# Mutating a minibinder against a Sel1 repeat protein

The target is a Sel1 repeat family protein from Paraburkholderia.

Target sequence: MRRSETRGLNASVRTKRDPTAALALYDRSIRHGHRHVALLRYMDARDLAAPLTQAHHEYAEKIASSLSATDIERILGQAVDRSRQRQRAASNIHADEAA

Starting binder: SEKERIIRFFEEVPQIVEILIPAIERIIKRLKKEKKKSKSEEEVEEAEKKVSKLLKILKKLFRLYIRLPREVDKIMKNQ

The two are predicted to dock like this:
Amino acid sequence: MRRSETRGLNASVRTKRDPTAALALYDRSIRHGHRHVALLRYMDARDLAAPLTQAHHEYAEKIASSLSATDIERILGQAVDRSRQRQRAASNIHADEAA
Amino acid sequence: SEKERIIRFFEEVPQIVEILIPAIERIIKRLKKEKKKSKSEEEVEEAEKKVSKLLKILKKLFRLYIRLPREVDKIMKNQ
């Protein structure tokens, strides 16, 4: 796994609201078995309307059922914070005008 | 058609859950703050019970949020 590619995908999700990048990150977390990060990236992908398959939803359900309610509350808080950060970035026309 | 109405309903529920999740988190944070400030053992116990109930509800709502797209897909395939 290349760190520069992952960093690029994260930047695309954060600044460009890229659903394909969000999906790619989720897929990588599934492959590497990073359960908590995977669930967080699933939420990013849902927020950005990424084209999630049935298998993607099934994996998220499996992870959610195995986690404690406290872990889920923490992950959801992080997902909400990320969503708000993405919304602020989209509202910041100054960044788009630099292009 | 009735099938289209049912599908629309299930598509709207995720939006409602997305509003409820942050609201429940805010209530949990408030209750934890109230617990920290409490001088009464009874008040601490009551706040802890409310937090525990809300965490269980949050987990159930989140699992529902994840499951709904699959249930809609089943309805579409089952006619």

Every structure and binding outcome here comes from prediction, and none from measurement.

## Ile21→Val, Pro22→Gly and Arg67→Lys

With these three binder mutations, the candidate ranks worse than the starting design, which remains the baseline. Val21 still meets target Leu76, but Gly22 gives up the proline's contact with target Val80. Although Lys67 rests against target Glu61, binder Lys59 loses its hydrogen bond to the backbone of target Leu67. Thinner hydrophobic packing is a plausible cause.

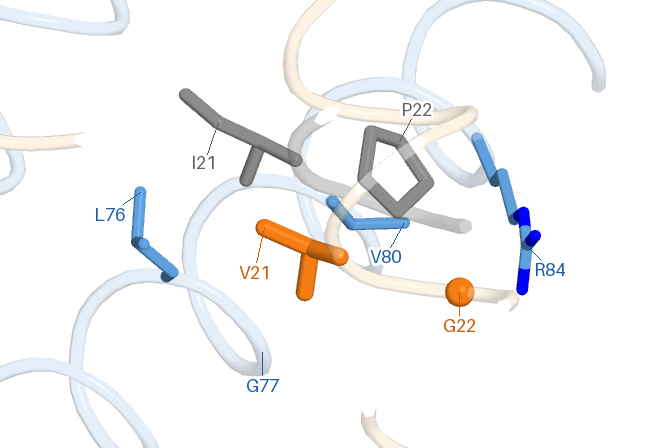
Ile21→Val and Pro22→Gly near target Leu76, Val80 and Arg84, with old side chains gray, new ones orange and target residues blue. Here and below, any dashes link polar atoms that lie close in one sampled model; the text goes by what most predictions agree on, which may be fewer bonds.

## Lys32→Arg, Lys59→Pro and Arg67→Lys

This candidate scores below the baseline. Pro59 packs against target Ala69 and Ile72 but cannot donate the lysine's hydrogen bond to target Leu67, and proline tends to distort a helix. Binder Arg63 picks up bonds to the target backbone, while binder Leu55 and Leu58 each lose a contact. Arg32 and Lys67 have little contact with the target.

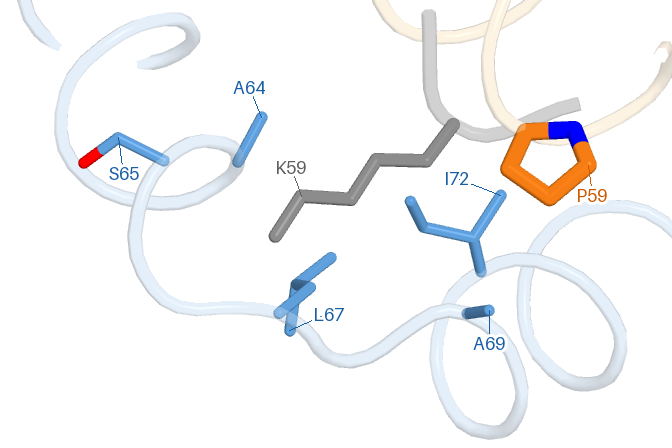
Lys59→Pro near target Leu67, Ala69 and Ile72.

## Glu25→Gly and Lys56→Arg

The pair is expected to enhance affinity and becomes the baseline. Glu25, on the binder's first helix, sat against target Glu73, bringing two negative charges together. Glycine removes that contact, so relief of repulsion is the likely explanation. Position 56 has no lasting target contact as either residue, though its share cannot be separated.

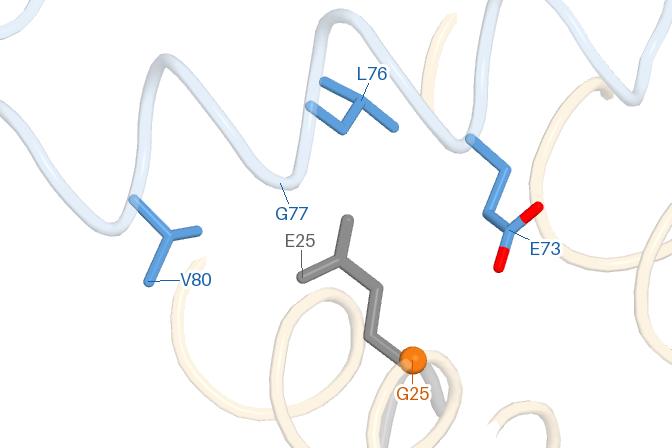
Glu25→Gly near target Glu73 and Leu76.

## Ile21→Val and Pro22→Gly

Without the accompanying Arg67→Lys, these mutations again rank worse. Val21 keeps target Leu76, Gly22 loses target Val80, and binder Arg67 stops packing against target Glu61. The repeat suggests that shrinking this pair is itself costly, whether through lost packing or a more flexible helix.

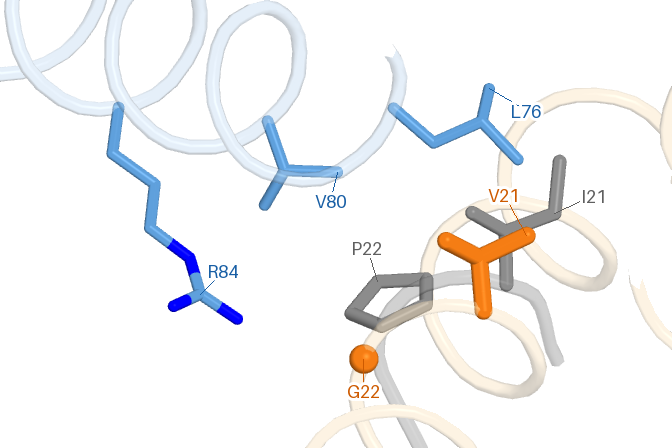
Ile21→Val and Pro22→Gly facing target Leu76, Val80 and Arg84.

## Ile66→Trp

The candidate scores far below the baseline. Ile66, on the binder's second helix, fits against target Tyr42, Ala60 and Glu61. With tryptophan, no reliable bound arrangement emerges, probably because the large indole ring overfills this space.

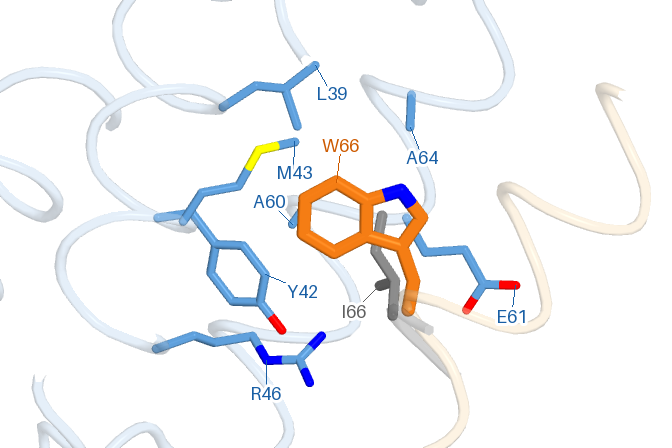
Ile66→Trp among target Tyr42, Ala60 and Glu61.

## Phe62→Met and Pro69→Lys

Together these mutations are expected to reduce affinity sharply. Phe62 spans a hydrophobic patch formed by target Leu39, Met43, Ala64, Ile72 and Leu76; the slimmer methionine misses Leu39 and Ala64. Pro69 lay against target Arg46 and His57, whereas Lys69 loses the histidine and brings a positive charge to the arginine. Binder Tyr65 also lets go of target Arg46, and new polar contacts from binder Asp73 evidently do not compensate.

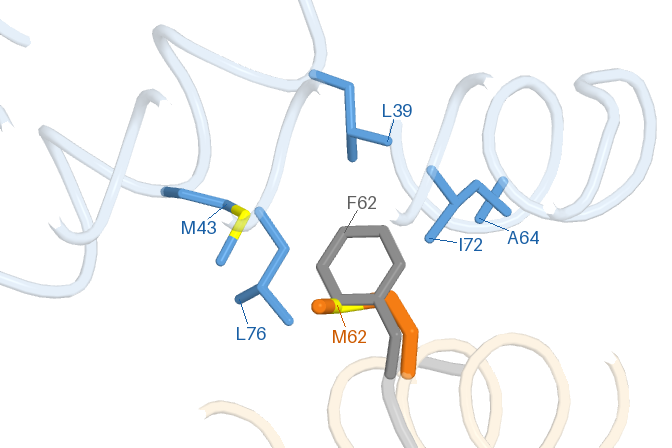
Phe62→Met among target Leu39, Met43, Ala64, Ile72 and Leu76.

## Pro14→Gln, Leu55→Ile and Leu58→His

This combination ranks far worse than the baseline. Leu55 packed against target Ala69 and Glu73, but Ile55 only grazes Ala69. The more polar His58 leaves target Leu76 and lies against target Ala69, Ile72 and Glu73. Position 14 stays peripheral. Binder Lys29 replaces Lys32 in a salt bridge with target Glu73, and binder Lys59 loses its bond to the target backbone, suggesting a shifted, poorer fit.

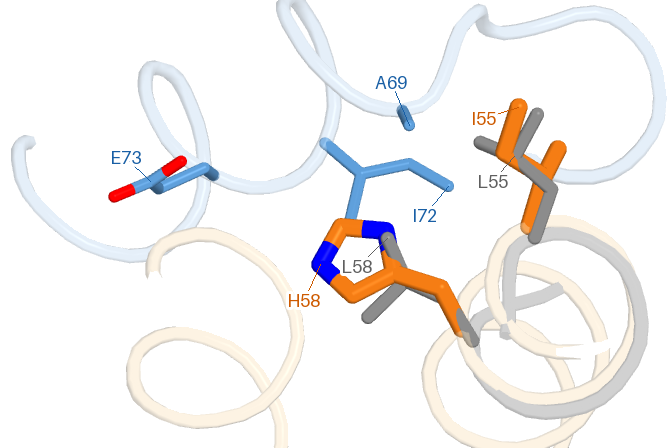
Leu58→His and Leu55→Ile near target Ala69, Ile72 and Glu73, with the old binder laid onto the new pose.

## Leu58→Gln and Pro69→Arg

A large reduction in affinity is expected, and the candidate has no dependable docked structure to inspect. Glutamine would put a polar group where leucine covered target Leu76, and arginine would bring like charge toward target Arg46. Either could be responsible.

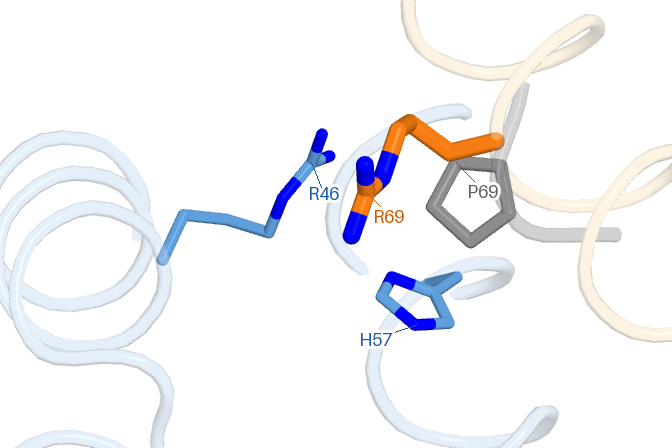
Pro69→Arg near target Arg46 and His57, with the candidate laid onto the baseline's pose.

## Arg63→Ile

This single mutation scores above the baseline and is carried forward. Arg63 packed against target Ser65, while isoleucine only brushes target Glu61, Ala64 and Ser65. Binder Pro22 also loses target Val80. The contacts do not explain the gain, though a compact side chain may be easier to accommodate at this edge.

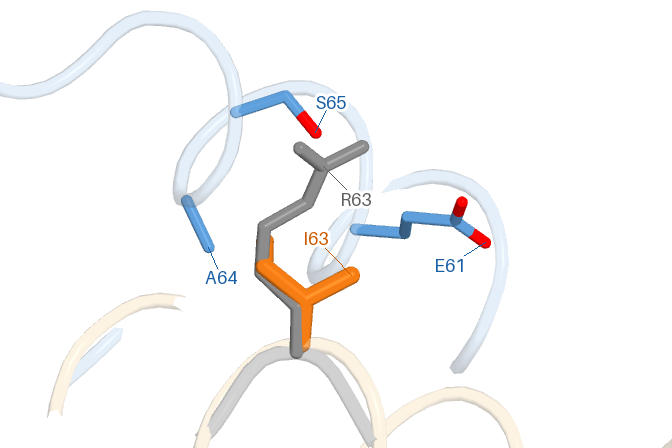
Arg63→Ile beside target Glu61, Ala64 and Ser65.

## Tyr65→Phe and Asp73→Gln

The candidate ranks about level with the baseline and is not adopted. Like tyrosine, Phe65 packs against target Met43 and Arg46 and keeps a backbone hydrogen bond to Arg46, so the hydroxyl appears dispensable. Binder position 73 makes no persistent contact before or after.

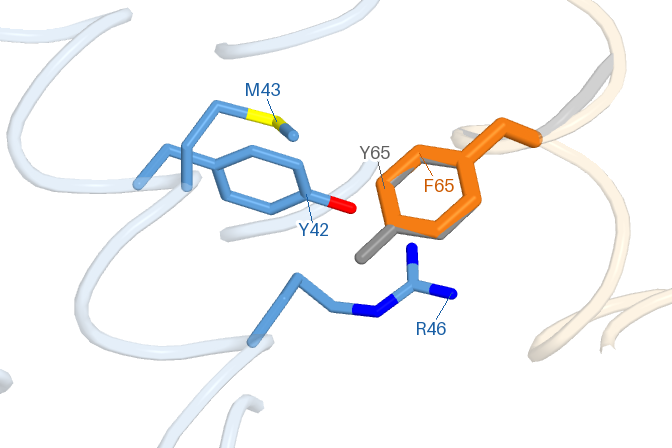
Tyr65→Phe beside target Met43 and Arg46.

## Ile28→Trp

Tryptophan here is expected to reduce affinity. Both side chains merely skim target Glu73, so the added bulk buys no packing. Meanwhile binder Lys32 loses its salt bridge to that glutamate, perhaps because the ring disturbs the local geometry.

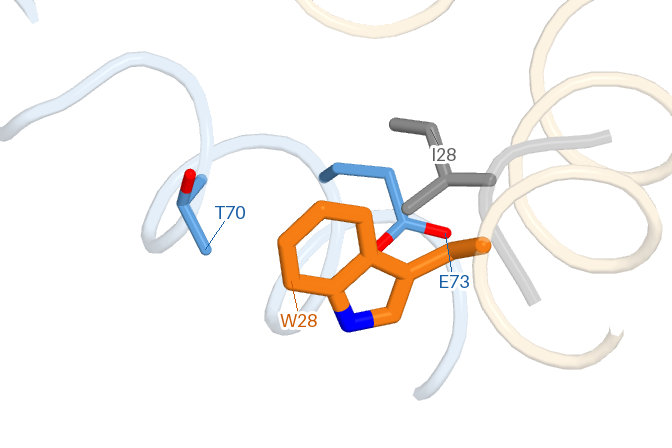
Ile28→Trp near target Thr70 and Glu73, with the old binder laid onto the new pose.

## Val17→Ile, Ile24→Leu and Leu55→Gln

This candidate ranks better, and all three mutations enter the baseline. Gln55 preserves leucine's packing against target Ala69 and Glu73 and adds hydrogen bonds to target Thr70 and Glu73, as suits an amide on a polar surface. Binder Pro22, Ile28 and Ile66 gain packing with target Val80, Glu73 and His57, respectively. Gln55 is the most evident contributor, but positions 17 and 24, though without steady target contact, may adjust the binder's own packing.

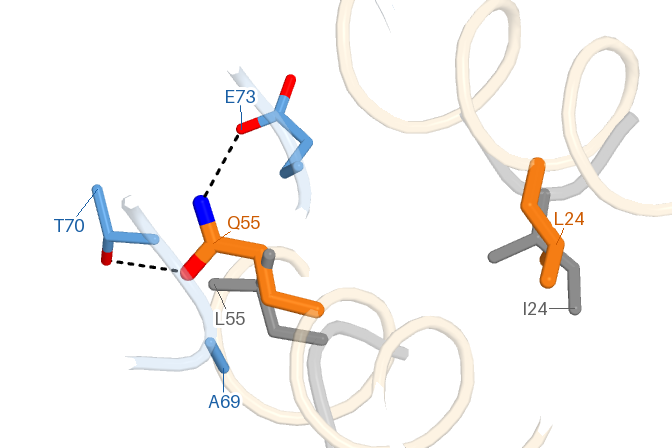
Leu55→Gln and Ile24→Leu, shown with target Ala69, Thr70 and Glu73.

## Ile21→Asp, Ile28→Arg and Tyr65→Phe

The result scores far below the baseline. Asp21 reaches target Val80 and forms a salt bridge with target Arg84, but abandons target Leu76. Arg28 loses isoleucine's close packing against target Glu73, and binder Lys32 loses its salt bridge there. Because Phe65 keeps its contacts and was tolerated earlier, the first-helix mutations are the likelier cause.

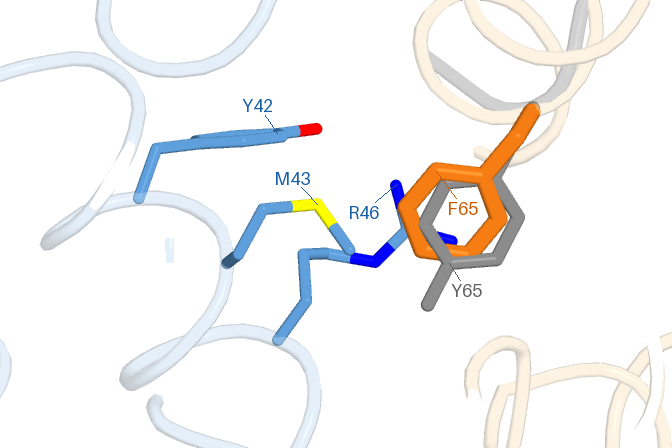
Tyr65→Phe with target Tyr42, Met43 and Arg46.

## Ile63→Val and Arg67→Lys

Expected affinity is essentially unchanged, and the baseline stands. Valine makes the same glancing contacts as isoleucine with target Glu61, Ala64 and Ser65. Lysine reproduces arginine's packing and salt bridge with target Glu61, suggesting that either positive side chain serves.

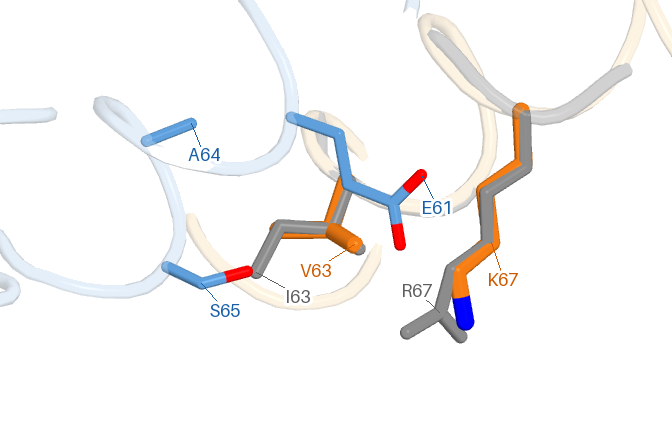
Ile63→Val and Arg67→Lys near target Glu61, Ala64 and Ser65.

## Gly25→Lys, Leu61→Val and Pro69→Gly

These mutations rank worse than the baseline. Lys25 gains a salt bridge with target Asp81, and binder position 61 stays out of the interface. Gly69 makes a backbone hydrogen bond to target Arg46 but loses proline's packing against that residue and target His57. Binder Pro22 and Ile28 lose contacts too, so lost packing may outweigh the new polar interactions.

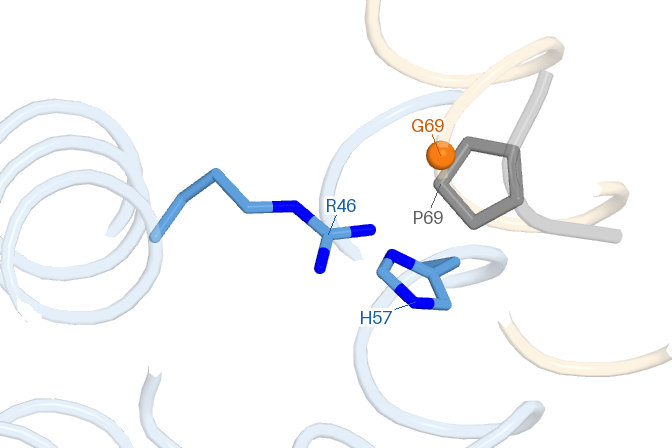
Pro69→Gly near target Arg46 and His57.

## Gln15→Arg, Ile28→Arg and Pro69→Ala

The candidate scores below the baseline. Arg28 forms a salt bridge with target Glu73, but binder Lys32 loses its own, so one ion pair simply replaces another. Ala69 retains target Arg46 but no longer reaches target His57, which may contribute to the drop. Position 15 remains without steady target contact.

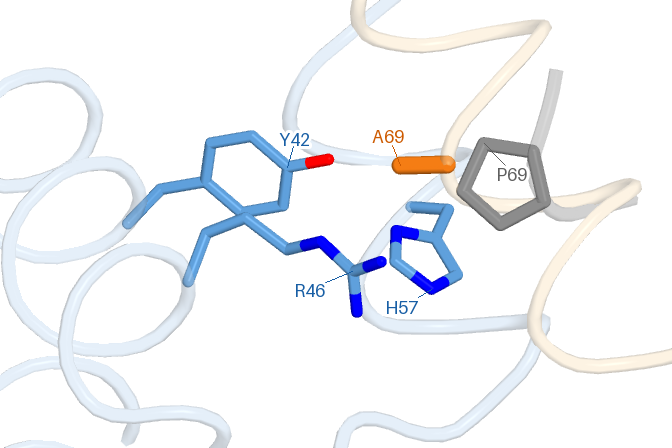
Pro69→Ala near target Tyr42, Arg46 and His57.

## The resulting design

The best design carries Val17→Ile, Ile24→Leu, Glu25→Gly, Leu55→Gln, Lys56→Arg and Arg63→Ile. It ranks far better than the start, and its interface is predicted with confidence.

Final binder: SEKERIIRFFEEVPQIIEILIPALGRIIKRLKKEKKKSKSEEEVEEAEKKVSKLQRILKKLFILYIRLPREVDKIMKNQ

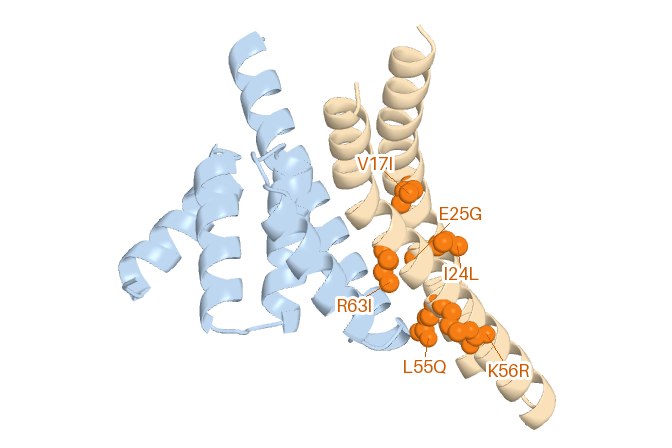
The final complex, with the target pale blue, the binder pale orange and mutated side chains as orange spheres.

## What this target asks of a binder

The predictions favor a closely fitted hydrophobic center on the binder's second helix: Phe62 across the target patch around Met43 and Ile72, Leu58 against target Leu76, an aromatic ring at 65 against target Met43 and Arg46, and Ile66 against target Tyr42 and Ala60. Pro69 covers target Arg46 and His57; every candidate replacing it ranks worse, though always with other mutations present. On the first helix, Ile21 and Pro22 extend the packing to target Leu76 and Val80.

Around this center, the favored side chains complement the target's polar groups. Binder Gln55 bonds to target Thr70 and Glu73, and binder Lys59 to the target backbone. Positive charges at binder positions 67 and 70 pair with target Glu61, as binder Lys32 does with target Glu73. A compact branched residue suits binder position 63.

The predictions argue against tryptophan at binder positions 28 and 66 and, less directly, against negative charge at 25, positive charge at 69, polar residues at 21 or 58, and proline at 59. New salt bridges do not appear to repay the loss of well-fitted packing.